Engineer: The target is a bacterial molybdopterin synthase catalytic subunit: MMHLTRHRLEVADLLAEVQSAERGGTCVFLGTVRNDAGVTGIDYTAYEAMAVEEIERILAETHERWPDARVMLQHRLGLIPVGEASIAIAAAAPHRDAAFAACRHVIEAVKKRLPIWKKELRGDGSEQWVEAHDHR

The starting design is an 89-residue minibinder: SKADMAKLLETQRLLQNILDPTAELAPRLGYDPDVFFKHFSELIKKMDFGPGVEVEVTQPERDVIRLVISKNGESVVVEKTIDFEKGKR

Co-folded model of the target and the binder:
Amino acid sequence: MMHLTRHRLEVADLLAEVQSAERGGTCVFLGTVRNDAGVTGIDYTAYEAMAVEEIERILAETHERWPDARVMLQHRLGLIPVGEASIAIAAAAPHRDAAFAACRHVIEAVKKRLPIWKKELRGDGSEQWVEAHDHR
Amino acid sequence: SKADMAKLLETQRLLQNILDPTAELAPRLGYDPDVFFKHFSELIKKMDFGPGVEVEVTQPERDVIRLVISKNGESVVVEKTIDFEKGKR
Repeated sequence: MMHLTRHRLEVADLLAEVQSAERGGTCVFLGTVRNDAGVTGIDYTAYEAMAVEEIERILAETHERWPDARVMLQHRLGLIPVGEASIAIAAAAPHRDAAFAACRHVIEAVKKRLPIWKKELRGDGSEQWVEAHDHR
Repeated sequence: SKADMAKLLETQRLLQNILDPTAELAPRLGYDPDVFFKHFSELIKKMDFGPGVEVEVTQPERDVIRLVISKNGESVVVEKTIDFEKGKR
């Protein structure tokens, strides 16, 4: 599965990657574009090779901490309209505690570590880059 | 103008926030300096910094990246020396 895509994210594809008979707890996180302050879309740009490598490190760390959990993630790049997902994470584990913890670790690490930047587009035609440390 | 300089300083902050984390990651991920420079230049070319704002990416030395941000004849600079050999032993 590709970690970065310009296509619409499909949660069902992530679920197919992580679910199995022995993993009875599944957690999904979706980060969707909000309409704050007249925003109509967000344009995501990444240092793509570096972002993929960092995602793989995050997933490896997650596997070391929760060896029974399986986690997959995709981040969408390019222009994403309000209401559509920019990131999807699915985490499955035998029980819910590890599924929640693994999913939480991945989204927090992504928000902190990925070399991805966003530009907000507004209905009045204005555009503005968002500072990276606003990921809280 | 005052407005042009304000835009340059805003763009300088944005570019610093792009350069600093990528420059920190590059040595840890084992990047060759010329590969980093090429990818960083491609990244900057994909970004639009607003009307009349230009960003030139240069490599004055193998381990130095320099960004010159200009608008209407005024300019500001971001420059960073990167220790690519850190962690490569």

What does the site look like?

Analyst: The target offers aromatic and nonpolar side chains, including Tyr47, Met50, Pro115, Trp117 and Trp129, alongside charged ones such as Glu53, Glu54 and Arg57. All structures and binding outcomes here are computed, not measured. Each step is compared with the baseline, the best design so far.

Engineer: The binder's Val35, in helix 2, only grazes target Tyr47. Is lysine in its place likely to harm binding?

Analyst: Yes, the predicted harm is large. Lysine forms a salt bridge with target Glu53, but binder His39 loses its hydrogen bond to target Tyr47 and nearby packing shifts. The rearrangement may cost more than the charge pair returns.

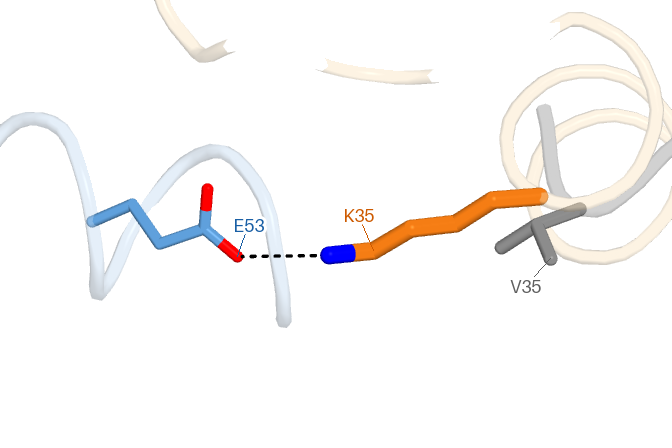
Lysine in place of Val35 near target Glu53, with the old side chain gray, the new one orange and target residues blue. Each close-up shows one of several predicted models, with close polar atoms joined by dashes; the text goes by what most predictions agree on, which may be fewer bonds.

Engineer: The binder's loop residue Tyr31 lies against target Tyr47, Met50 and Glu53, hydrogen bonding to Glu53 and the Met50 backbone. Which way, if any, would glycine in its place move binding?

Analyst: Downward, in the prediction. Glycine keeps no stable contact, and new interactions elsewhere apparently cannot replace the ring and its hydroxyl.

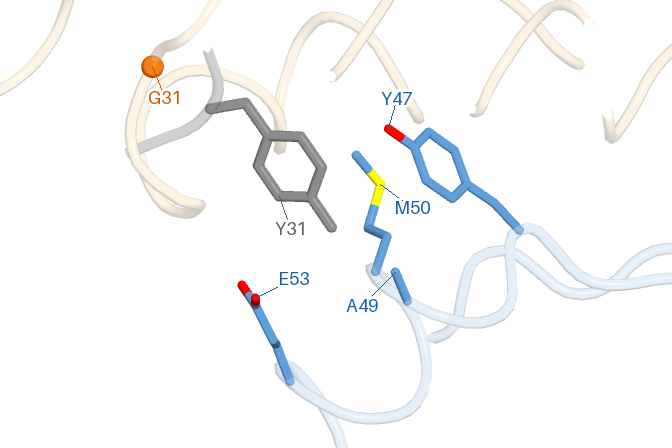
Glycine in place of Tyr31, with target Tyr47, Ala49, Met50 and Glu53.

Engineer: Phe36, in binder helix 2, rests on target Tyr47 and Met50. Is the variant with leucine in its place worse than the baseline?

Analyst: Yes, it is predicted to be far worse. No reliable bound arrangement emerges, which suggests that being hydrophobic is not enough here.

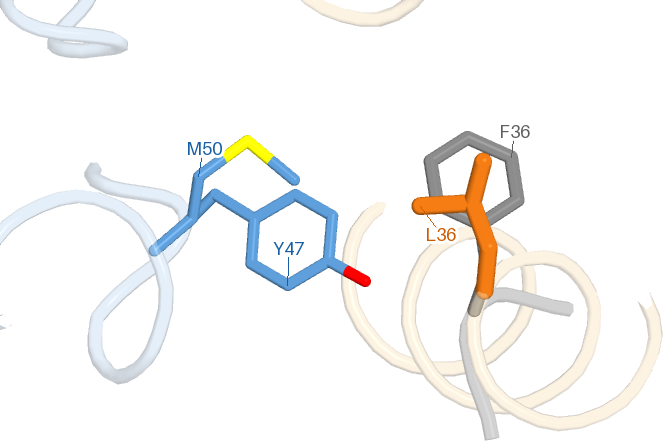
Leucine in place of Phe36, with target Tyr47 and Met50.

Engineer: Ile18, in binder helix 1, contacts target Trp117. Is tryptophan in its place likely to be harmful?

Analyst: No, it is predicted to be neutral. It keeps that contact, reaches target Trp129 and hydrogen bonds to the target's Val130 backbone. Binder Thr22 loses target Trp117 and binder Lys46 loses a salt bridge, so gains and losses may cancel.

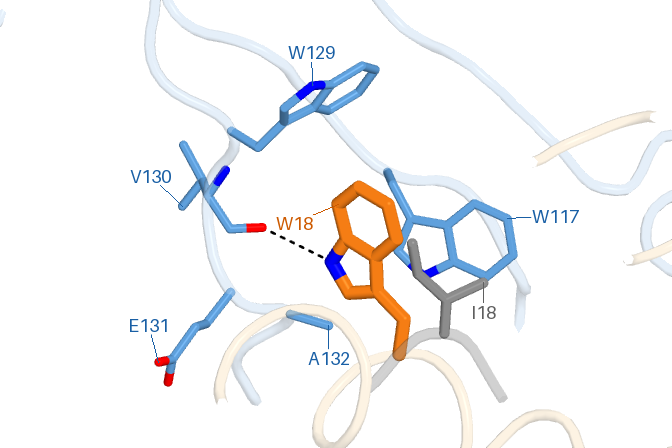
Tryptophan in place of Ile18, with target Trp117, Trp129 and Val130.

Engineer: Lys46, in binder helix 2, pairs with target Glu48 but sits near the like-charged target Arg6. Where would isoleucine in its place move binding?

Analyst: Predicted binding stays put. Isoleucine leans on target Thr45, and shedding an attraction and a repulsion together is plausibly an even trade.

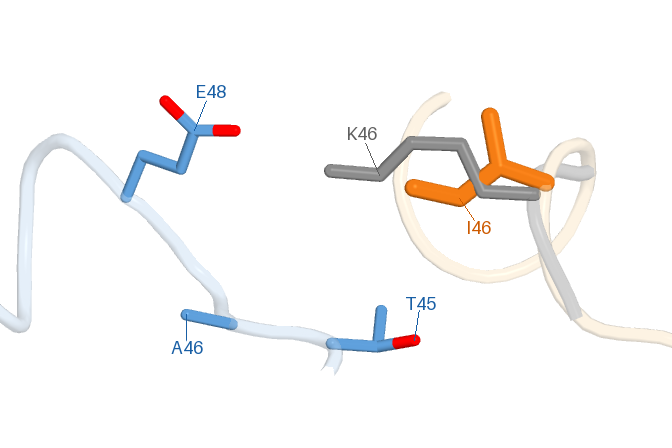
Isoleucine in place of Lys46, with target Thr45, Ala46 and Glu48.

Engineer: Thr22, in binder helix 1, touches target Tyr47, Met50 and Trp117. Is valine in its place worse than the baseline?

Analyst: No, they are computed to be comparable. Valine touches the same residues, so the branched shape probably matters more than the hydroxyl.

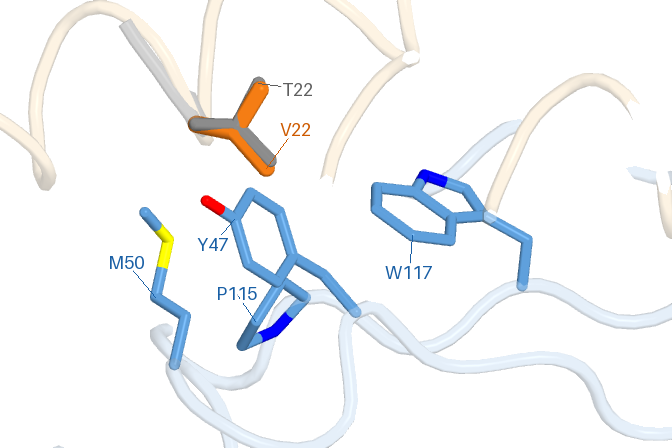
Valine in place of Thr22, with target Tyr47, Met50 and Trp117.

Engineer: The binder's loop residue Met47 lies on target Trp129. Is isoleucine in its place likely to hurt?

Analyst: Yes, weaker binding is expected. Isoleucine keeps Trp129 and adds target Thr45, but the hydrogen bonds from binder His39 and the binder's Asp48 backbone disappear. Branching close to the main chain may disturb the loop.

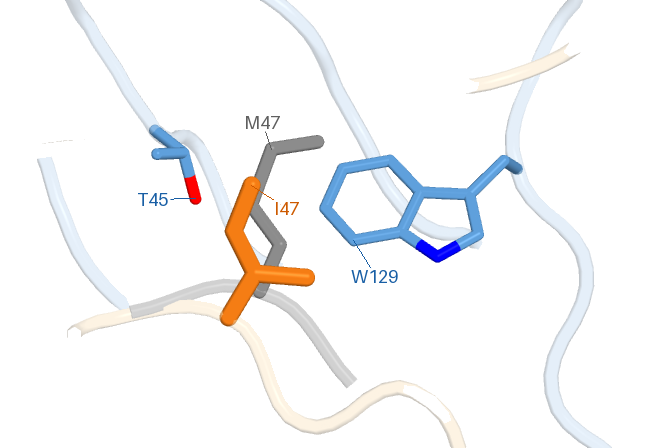
Isoleucine in place of Met47, with target Thr45 and Trp129.

Engineer: In what direction would binding go with valine in place of Phe36, the binder's ring against target Tyr47 and Met50?

Analyst: Sharply downward, by prediction. As with leucine, the binder cannot be placed with confidence. Valine is probably too small to stand in for the ring.

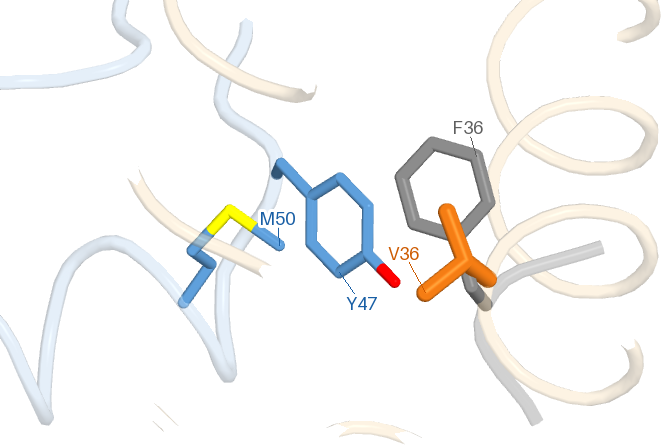
Valine in place of Phe36, with target Tyr47 and Met50.

Engineer: Binder Tyr31 supplies packing and hydrogen bonds around target Met50 and Glu53. Is methionine in its place worse than the baseline?

Analyst: Yes, worse as modelled. Methionine touches only target Tyr47. A flexible nonpolar chain seems unable to match tyrosine's combination of broad packing and hydrogen bonding.

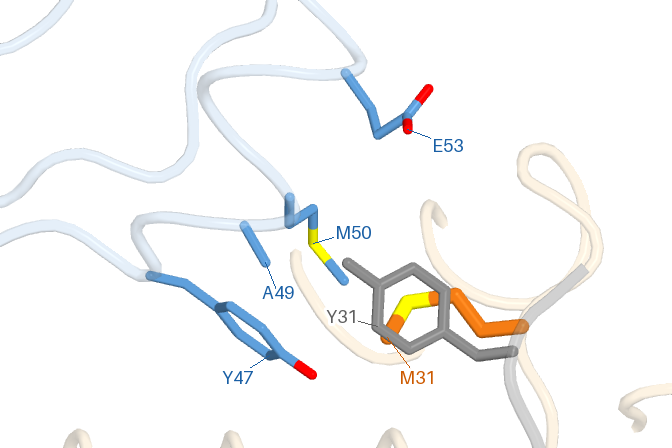
Methionine in place of Tyr31, with target Tyr47, Met50 and Glu53.

Engineer: The binder's loop residue Asp48 bonds through its backbone to target Trp129 and sits near the negative target Glu127. Is methionine in its place likely to be harmful?

Analyst: No, the prediction is neutral. The backbone hydrogen bond survives and the like-charge pairing goes, suggesting that the repulsion costs little.

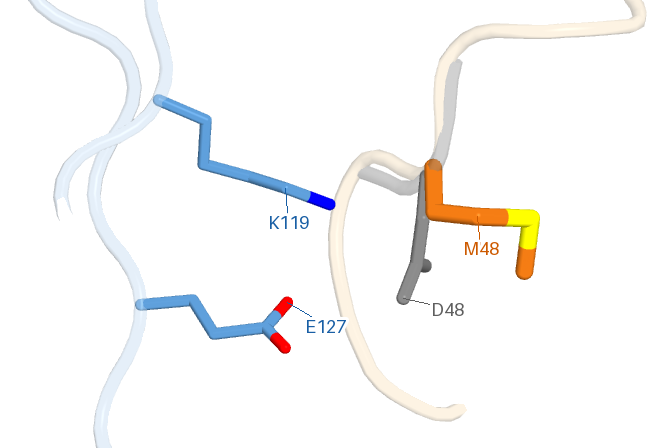
Methionine in place of Asp48, with target Lys119 and Glu127.

Engineer: Which way would glutamate in place of that same Asp48, beside target Trp129 and Glu127, move binding?

Analyst: Neither way, as computed. The backbone bond remains, and the charge is no longer close to Glu127. This position seems to work through its main chain.

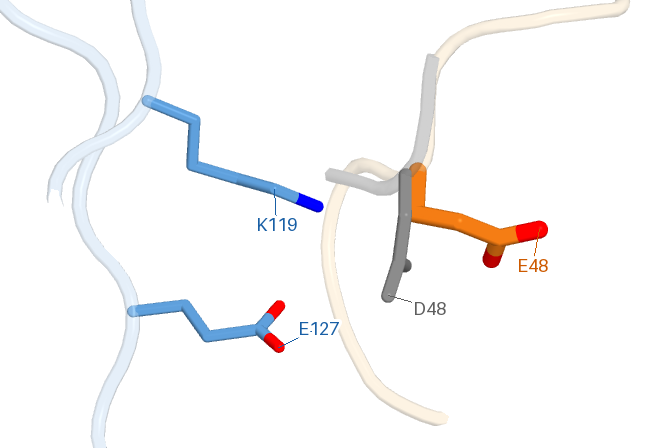
Glutamate in place of Asp48, with target Lys119 and Glu127.

Engineer: Pro21, in binder helix 1, has no lasting contact with the target. Is glutamine in its place worse than the baseline, which is still the starting design?

Analyst: No, it is predicted to be better, and it becomes the baseline. Glutamine hydrogen bonds to the target's Trp117 and Leu114 backbone. Those bonds probably help, and removing proline may also steady the helix. Binder His39 loses its hydrogen bond here too, so that loss alone is unlikely to explain the earlier setbacks.

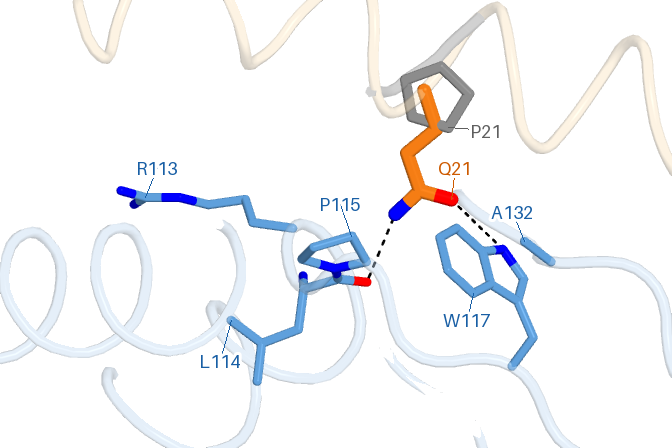
Glutamine in place of Pro21, with target Leu114, Pro115 and Trp117.

Engineer: Leu29, in binder helix 1, rests against target Glu53 and Arg57. Is glutamine in its place likely to harm binding?

Analyst: No, a benefit is predicted, and the swap joins Gln21 in the baseline. Glutamine contacts target Met50 and Glu53 and hydrogen bonds to the target's Glu54 and Met50 backbone. An amide seems to suit this polar patch better than leucine, even though binder Tyr31 lets go of Glu53.

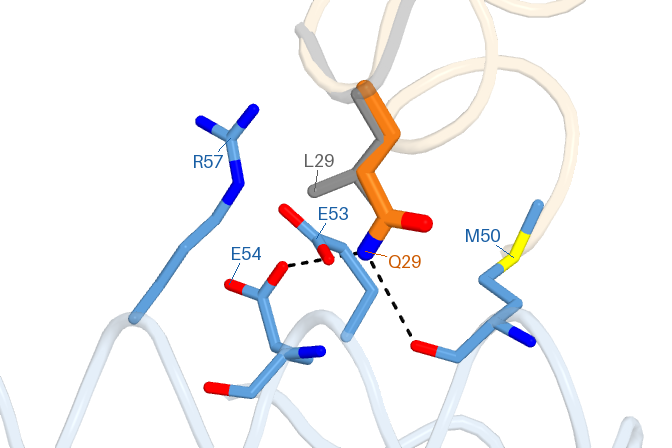
Glutamine in place of Leu29, with target Met50, Glu53, Glu54 and Arg57.

Engineer: On this baseline, binder Phe36 still meets target Tyr47 and Met50. Where would alanine in its place take binding?

Analyst: Far downward, in the prediction. Alanine makes only a backbone hydrogen bond to Tyr47, and binder Gln21 and Thr22 lose their hold on target Trp117. Removing the ring appears to unsettle the wider interface.

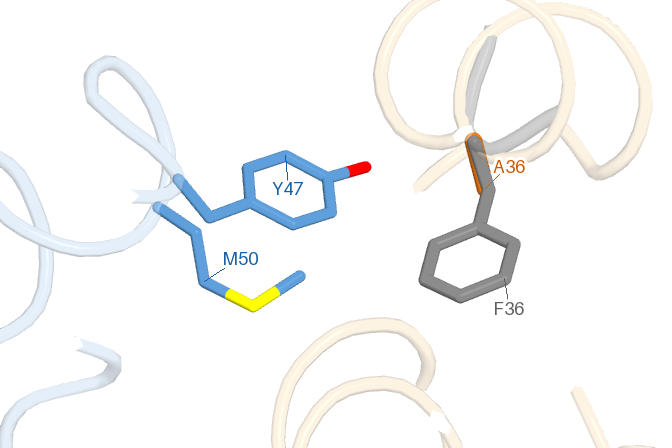
Alanine in place of Phe36, with target Tyr47 and Met50.

Engineer: The binder's loop residue Phe49 just brushes target Trp129. Is methionine in its place worse than the baseline?

Analyst: No, their predicted binding is comparable. Methionine's contact is equally faint, so this side chain probably contributes little to the interface.

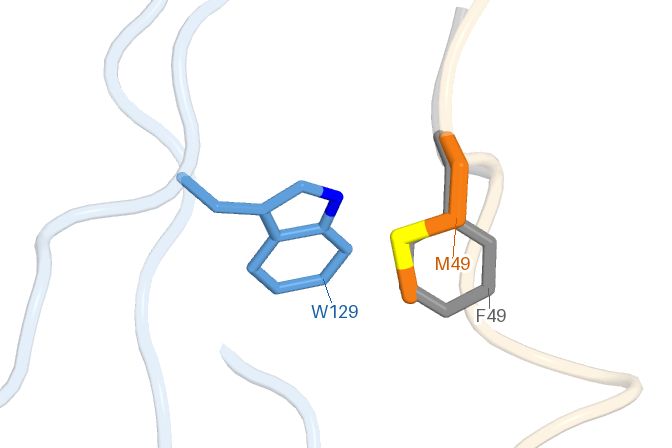
Methionine in place of Phe49, with target Trp129.

Engineer: Is aspartate in place of binder Phe36, against target Tyr47 and Met50, likely to be harmful?

Analyst: Yes, a large loss is expected. Aspartate manages only a backbone bond to Tyr47, and binder Gln21 and Thr22 again lose target Trp117. A short, charged group is presumably a poor match for this nonpolar surface.

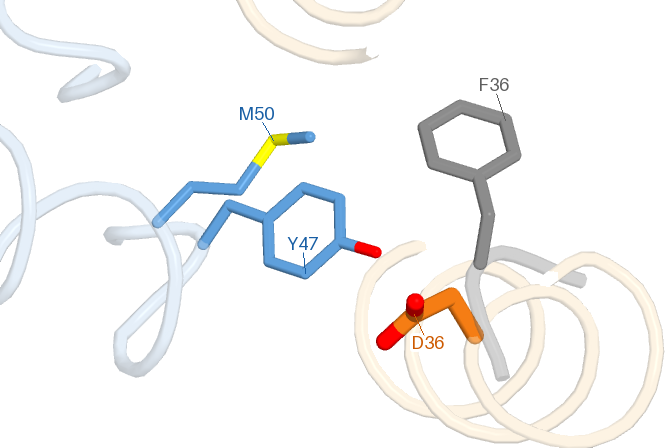
Aspartate in place of Phe36, with target Tyr47 and Met50.

Engineer: In what direction would isoleucine in place of Phe36, on that same target pair, move binding?

Analyst: Steeply downward, as modelled. Isoleucine does contact both Tyr47 and Met50, so its own partners don't explain the drop. However, binder Thr22 loses target Met50 and Trp117, and binder Gln21 loses its Trp117 bond. The ring's size and flat shape may be what seats helix 1.

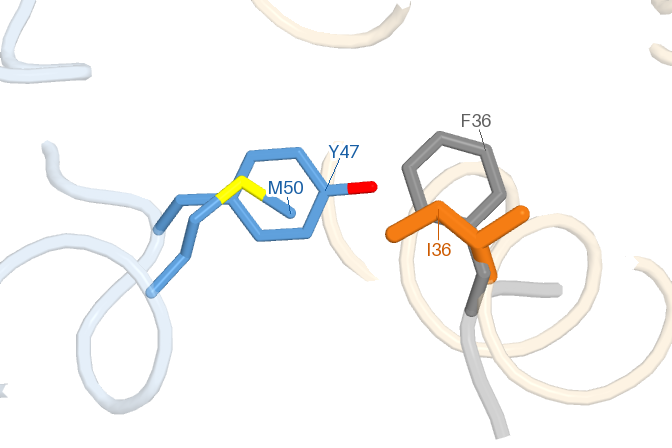
Isoleucine in place of Phe36, with target Tyr47 and Met50.

Engineer: Asn17, in binder helix 1, scarcely reaches target Ala132. Is glutamine in its place worse than the baseline?

Analyst: No, they are predicted to be comparable, and the baseline stands. Glutamine lies against target Glu131 while binder Gln21 loses its bond to the target's Leu114 backbone, possibly an even exchange.

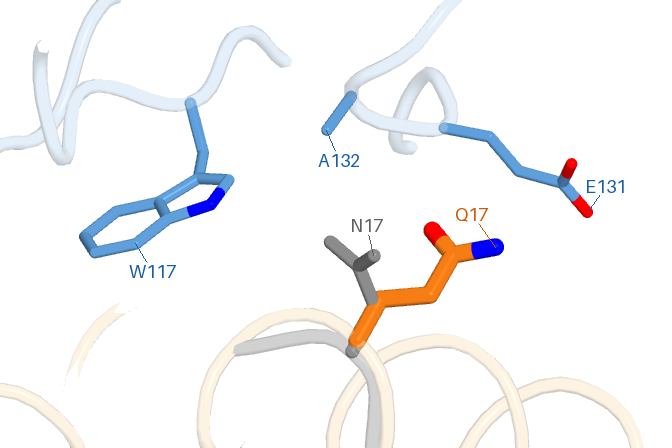
Glutamine in place of Asn17, with target Trp117, Glu131 and Ala132.

Engineer: Which design comes out best overall?

Analyst: The one with glutamine in place of both Pro21 and Leu29, which has a confidently modelled interface and is predicted to bind better than the start: SKADMAKLLETQRLLQNILDQTAELAPRQGYDPDVFFKHFSELIKKMDFGPGVEVEVTQPERDVIRLVISKNGESVVVEKTIDFEKGKR

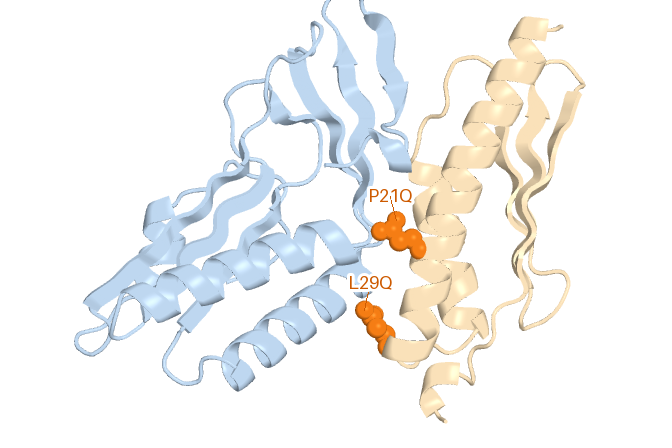
The final complex, with the target pale blue, the binder pale orange and the changed side chains, Gln21 and Gln29, as orange spheres.

Engineer: So what does this target want from a binder?

Analyst: The predictions favor aromatic rings against target Tyr47 and Met50: phenylalanine at binder position 36, and tyrosine at 31, which also hydrogen bonds to the target backbone. Binder Ile18, Thr22, Leu25 and Leu43 extend that packing toward target Pro115 and Trp117, while binder Leu14 and Met47 cover target Trp129. Around this nonpolar patch, they favor glutamines at binder positions 21 and 29, each bonding to both backbone and side-chain groups of the target.

Binder positions 17, 18, 22, 46, 48 and 49 tolerate the swaps tried, with no predicted gain. The predictions argue against lysine at 35, isoleucine at 47, losing the tyrosine at 31 and, most consistently, trading the ring at 36 for an aliphatic or acidic side chain.